# Building a minibinder around a loop phenylalanine

A phenylalanine on a loop is the landmark of this site on archaeal elongation factor 1-beta. A 73-residue minibinder meets its aromatic ring with side chains from two helices.

Target sequence: MGTALLKIKVMPESPETNLEELQEKAKEILEKNSAKGIKFDIEPIAFGLKSLIIGFGVDESQELEPIENALKSMENISSSEVIDMRRAIE

Starting binder: HNNGEHLTESEAIELIIRIIRELGREVTRILEEAMRRRRRLSPRRLRNIIKEILLLIRIAIRAIIRAIRAAAQ

Folding the sequences together gives this model.
Amino acid sequence: MGTALLKIKVMPESPETNLEELQEKAKEILEKNSAKGIKFDIEPIAFGLKSLIIGFGVDESQELEPIENALKSMENISSSEVIDMRRAIE
Amino acid sequence: HNNGEHLTESEAIELIIRIIRELGREVTRILEEAMRRRRRLSPRRLRNIIKEILLLIRIAIRAIIRAIRAAAQ
């Protein structure tokens, strides 16, 4: 039984975007899709703009497209992109 | 006693220079990272790189406009 470990980078639309709201929405989406080990990091970019780095694990058999589409559809973001995907070999 | 800040004009120019330098550093970082992975840039990845650069440019322009307006007071 294998686990996929993902990191997704979410770029807010502006430096004023409420990152706490984005984290709360992202957590809701991930929990609804049975993600485990959900972690958030904030990466300063420039001009007060910060990116949100979302780390989580899902069963390898699970379709990732619903998660990717839901995160991409969050309000007040410019983009969402998978930046890392690894298999955890158990 | 508040003379519209010609001293602020000089400060605004210095701030604009810093904004341009910071924009240049971050755009360069993004492009250099993309070049390290140039073996297969998908259209989606390329689009996201462009979006990120355009977002930074828009934010930098807003900061420059604010600096100019602050100098015009």

Every structure and every verdict on binding here comes from prediction, with nothing measured. Each mutant is built on, and compared with, the current lead, initially the starting binder.

## Phe47 and the surface beside it

E22Q/L55Y changes both binder helices. Glu22, on helix 1, rests against target Ala46 and the landmark Phe47, whose backbone it hydrogen-bonds; Leu55, on helix 2, touches target Leu49. With these mutations, the binder is predicted to bind far less tightly. No reliable docked arrangement emerges, and either change could be responsible.

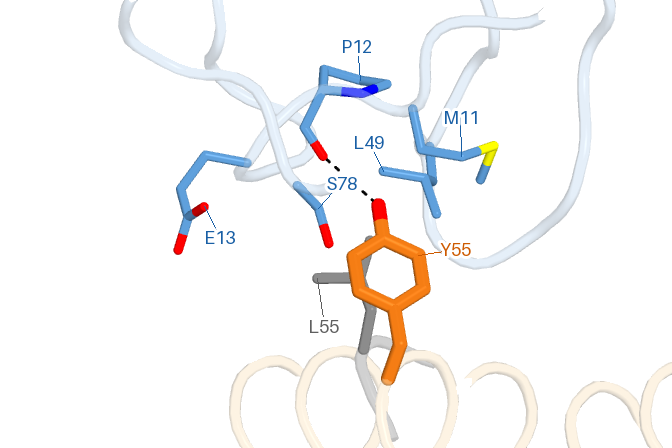
L55Y near target Met11, Glu13 and Leu49, with the old side chain gray, the new one orange and target residues blue. In every panel, a dashed line is a polar contact in that particular model; the text follows the consensus of the predictions, so the two can differ.

N48K replaces a helix 2 asparagine lying against target Glu81. The variant is expected to bind much worse. Its placement is uncertain, leaving the cause unclear, but a nearby opposite charge evidently guarantees nothing.

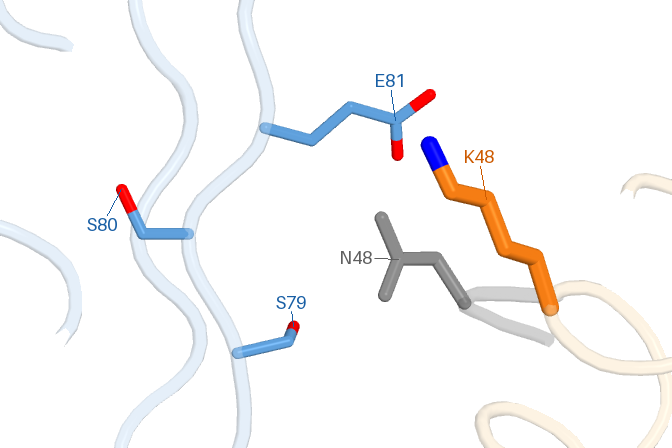
N48K beside target Ser79, Ser80 and Glu81.

L23F makes an aromatic of a helix 1 leucine that touches target Phe47. Compared with the current lead, it produces looser predicted binding. Phe23 keeps the contact, binder Leu56 also reaches the ring, and binder Arg66 pairs with target Glu16. These gains do not explain the loss; perhaps the added bulk shifts the helices.

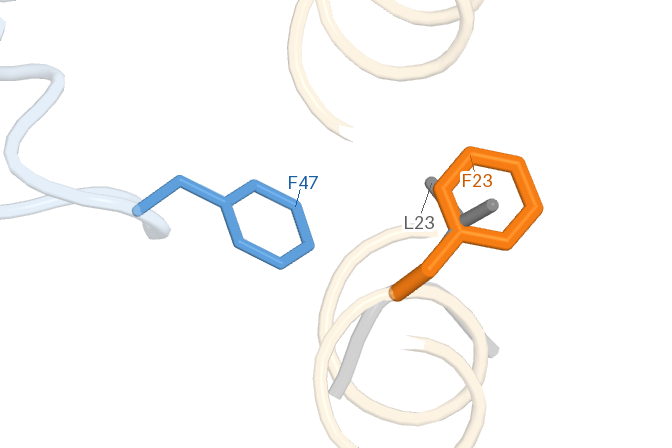
L23F beside target Phe47.

L55V shortens the binder side chain that meets target Leu49. Carrying it, the modelled complex appears far less stable than the current lead and has no dependable pose. Valine may fall short of its partner, and its β-branching suits helices less well.

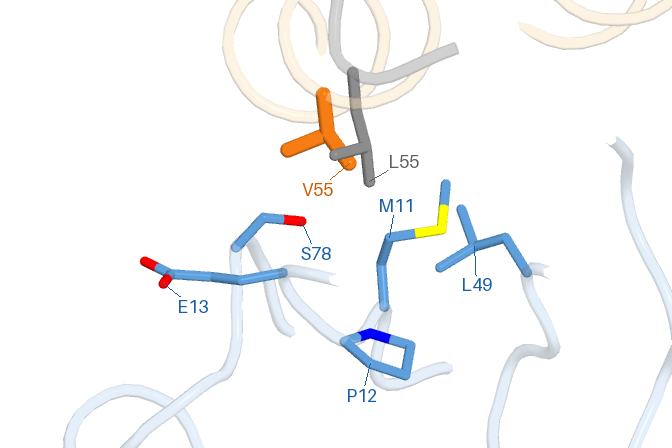
L55V near target Met11, Glu13 and Leu49.

A60I enlarges a helix 2 alanine directly against target Phe47. With A60I, the binder is predicted to hold far less tightly. It cannot be placed with confidence, plausibly because isoleucine takes space the ring needs.

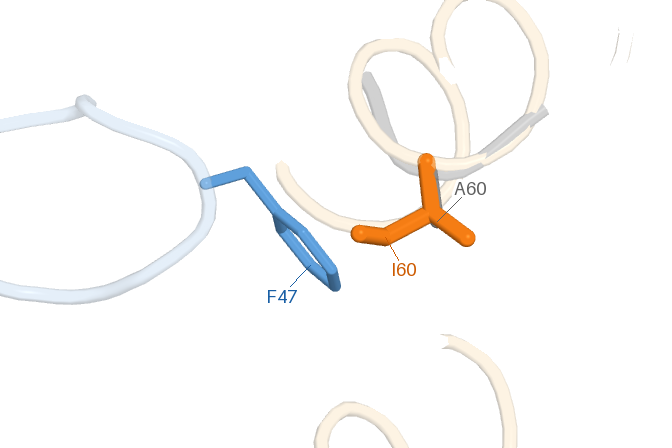
A60I, laid onto the earlier design's pose, beside target Phe47.

## Charged and hydrophobic neighbours of the core

R44D reverses a positive charge on helix 2 close to target Lys72. The variant is expected to bind about equally well, and the current lead stays. Asp44 makes no lasting contact, suggesting that the apparent repulsion costs little, perhaps because water screens it.

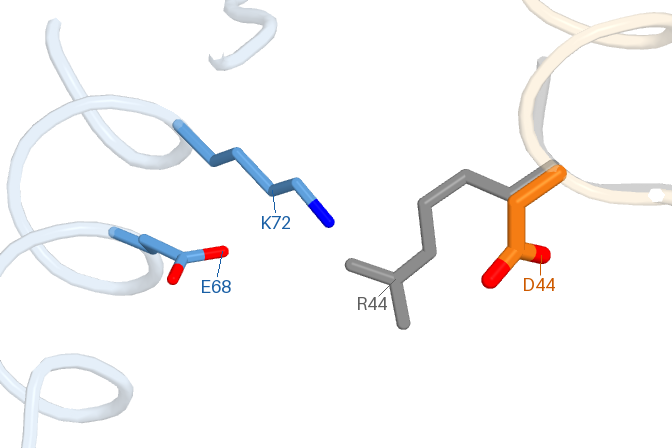
R44D near target Glu68 and Lys72.

E26D shortens a helix 1 glutamate that lies on target Ile45 and Ala46. This produces much looser computed binding, with no trustworthy pose. A likely reason is that aspartate holds its charge near this nonpolar patch, whereas the longer glutamate can direct it toward water.

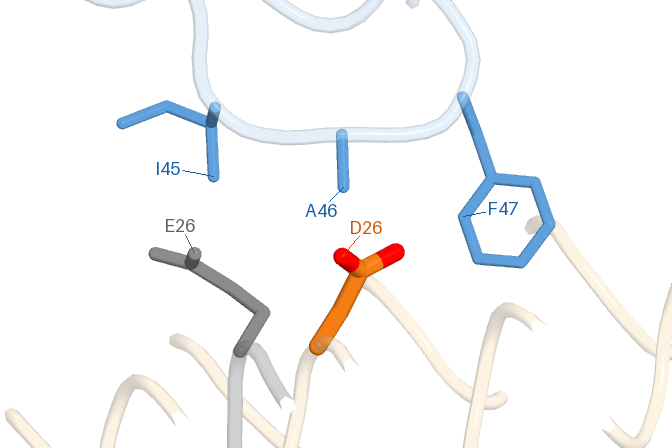
E26D beside target Ile45, Ala46 and Phe47.

L55R puts a charged side chain in place of the leucine touching target Leu49. The resulting complex is predicted to be far less stable than the current lead. Its geometry is unresolved, but burying charge on a hydrophobic surface would probably be costly.

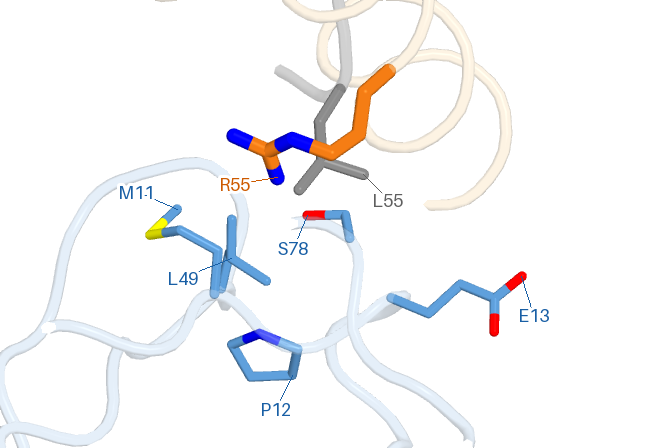
L55R near target Met11, Glu13 and Leu49.

E26A trims the glutamate over target Ile45 and Ala46 to a methyl group. With E26A, the binder is predicted to bind more tightly, and it becomes the current lead. Ala26 only grazes those residues, while binder Leu55 gains contact with target Glu13. Read alongside E26D, this suggests that the benefit comes from shedding charge, or from alanine's preference for helices, more than from shortening alone.

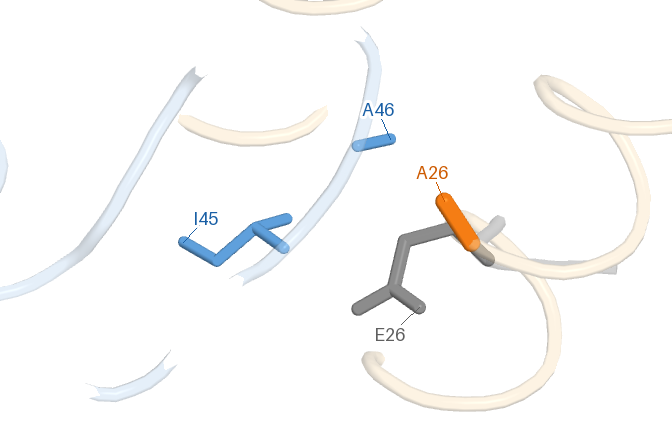
E26A beside target Ile45 and Ala46.

E52K reverses the charge of a helix 2 glutamate that forms a salt bridge with target Lys9 and touches Met11. The variant is expected to bind far worse. Lys52 finds target Glu81 instead, but that pairing apparently cannot offset losing the original bridge and bringing positive charge near Lys9.

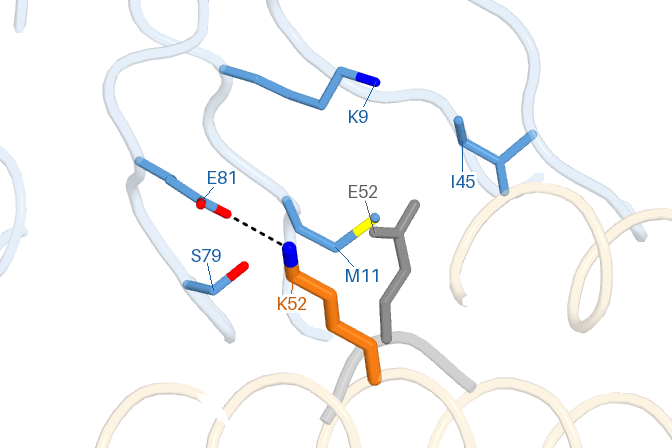
E52K among target Lys9, Met11 and Glu81.

## Along the target from Ile45 to Leu49

E22M/L55M puts methionine in place of both Glu22, which contacts target Ala46 and Phe47, and Leu55, which contacts target Glu13 and Leu49. The pair produces looser predicted binding than the current lead. Met22 retains Phe47 but loses Ala46 and the backbone hydrogen bond; Met55 retains only Leu49. Losses at either position could account for the result.

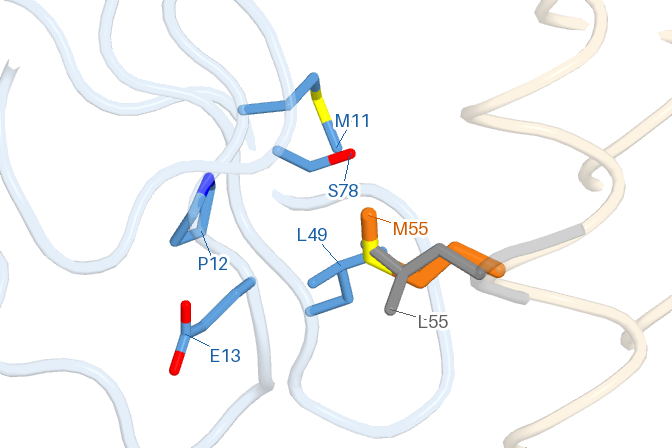
L55M near target Met11, Glu13 and Leu49.

L56I moves the branch point of a helix 2 side chain nestled against target Ile45 and Leu49. Carrying L56I, the modelled complex appears less stable. Ile56 keeps Ile45 but trades Leu49 for Phe47, suggesting that shape matters even when size is unchanged.

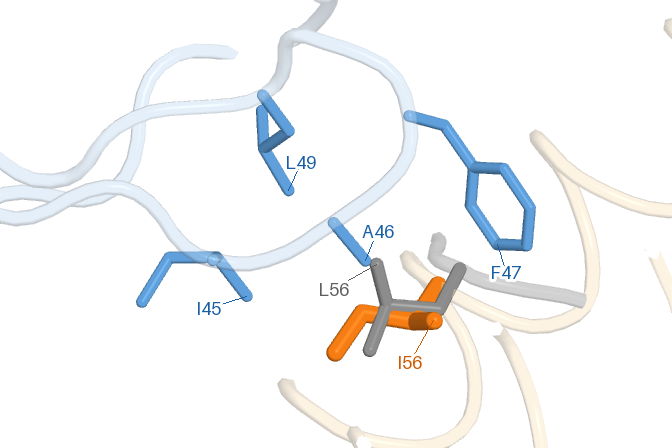
L56I among target Ile45, Phe47 and Leu49.

A63N adds an amide at a helix 2 position with no persistent target contact. With A63N, the binder is predicted to bind more tightly, so the mutation joins E26A in the current lead. Asn63 merely brushes target Phe47, while binder Arg62 gains a salt bridge to target Glu16. The benefit may therefore be indirect, through a small adjustment of the helix.

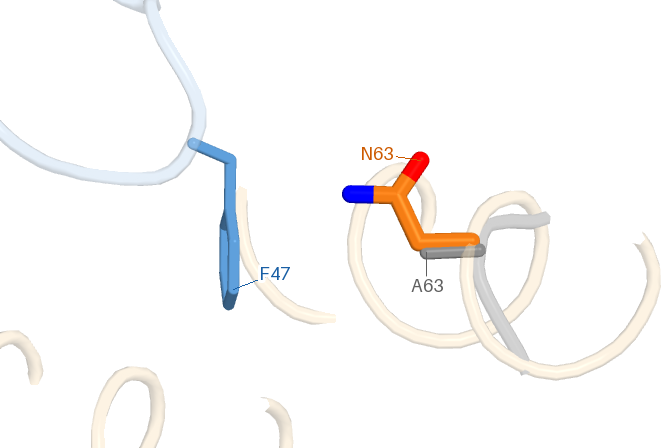
A63N near target Phe47.

R29Y/L56T alters both Arg29, which reaches from helix 1 to hydrogen-bond the backbone of target Ile45, and Leu56, which leans on the same residue. The variant is expected to bind worse. Tyr29 touches Ile45 and hydrogen-bonds target Glu43, Thr56 contacts Phe47, and binder Glu33 approaches the similarly charged Glu43. Repulsion, the lost backbone bond or reduced hydrophobic bulk could each contribute.

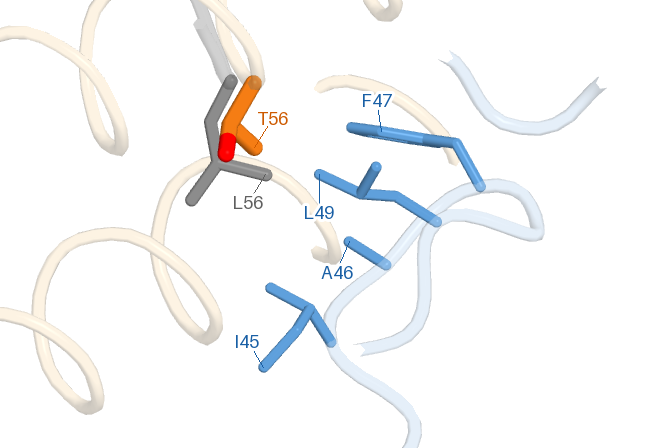
L56T among target Ile45, Phe47 and Leu49.

## The target's strands and the Phe47 loop

E52K/I59L changes the binder's partner for target Lys9 and Met11, along with a helix 2 isoleucine touching target Pro15, Phe47 and Leu49. Together they produce looser computed binding. Leu59 preserves those contacts, Lys52 keeps Met11 but swaps Lys9 for Glu81, and binder Arg29 loses its bond to Ile45. The earlier E52K mutant makes the charge reversal the likelier cause, while I59L remains untested alone.

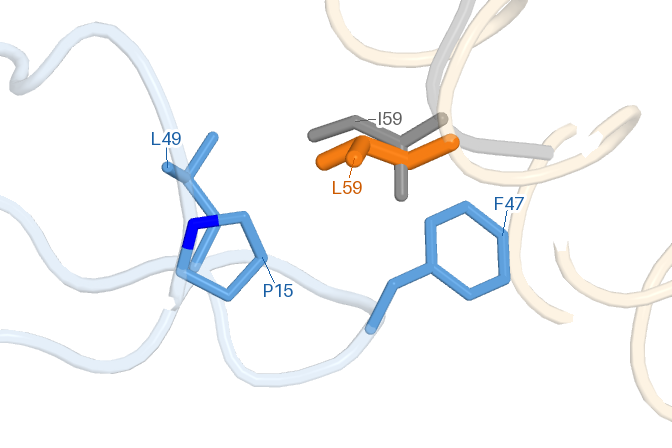
I59L among target Pro15, Phe47 and Leu49.

R39F/E52D replaces a binder loop arginine that has no regular partner and shortens the glutamate contacting target Lys9 and Met11. Carrying both, the complex is predicted to be more stable, and this mutant becomes the current lead. Phe39 settles onto target Val82, Ile83 and Asp84. Asp52 gives up the Lys9 bridge, keeps Met11 and hydrogen-bonds target Ser79. Binder Arg45 now touches Glu81 and bonds to the Val82 backbone, although binder Glu33 nears target Glu43. Broader coverage of the strand plausibly helps, but neither mutation can be credited separately.

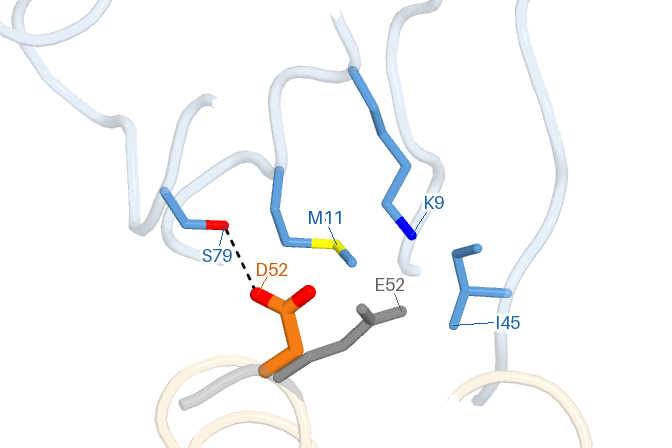
E52D among target Lys9, Met11 and Ser79.

I19Q places a polar side chain where a helix 1 isoleucine meets target Phe47. With I19Q, the binder is predicted to bind less tightly. Gln19 still touches the ring and binder Leu56 joins it, but binder Arg45 loses its bond to Val82. An amide is probably a poorer cover for an aromatic surface than a hydrocarbon.

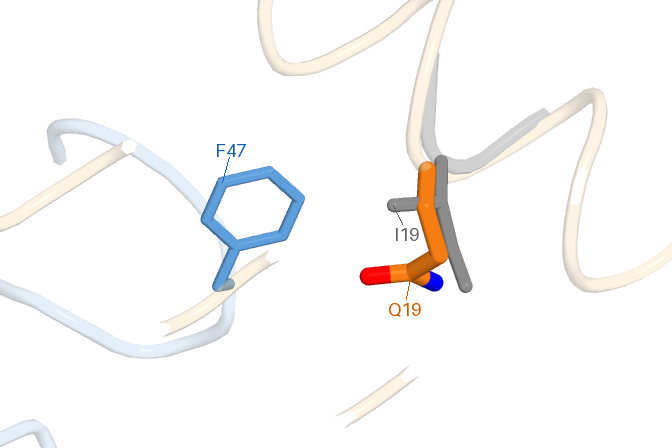
I19Q beside target Phe47.

## The interface as a whole

The best design carries E26A/R39F/E52D/A63N and is predicted to bind far better than the start, with a confidently modelled interface.

Final binder: HNNGEHLTESEAIELIIRIIRELGRAVTRILEEAMRRRFRLSPRRLRNIIKDILLLIRIAIRNIIRAIRAAAQ

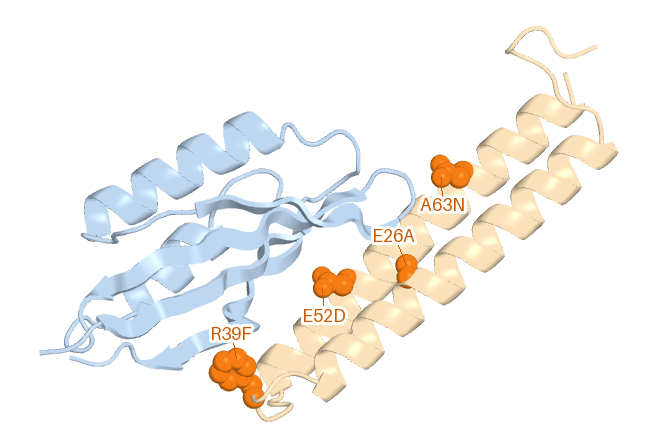
The final complex, with the target pale blue, the binder pale orange and side chains that differ from the start as orange spheres.

The predictions favor a closely fitted hydrophobic cradle for target Phe47: binder Ile19, Leu23 and Ile59, with a small Ala60 leaving room and Glu22 bonding to the loop backbone. Alongside it, they prefer leucine at binder positions 55 and 56, against target Leu49 and Ile45 respectively, and alanine over an acid at 26.

Across the target's strands, they favor keeping binder Asn48 and an acidic residue at 52, with Asp52 and the aromatic Phe39 supported only as a pair. Binder Asn63 is also favored, accompanied by the Arg62 bridge to target Glu16, while position 44 accepts either charge tried.

They argue against extra bulk or a polar substitute within the Phe47 cradle, β-branched replacements at 55 or 56, arginine at 55, and lysine at 48 or 52. On this surface, side chains that fit appear to count for more than added contacts.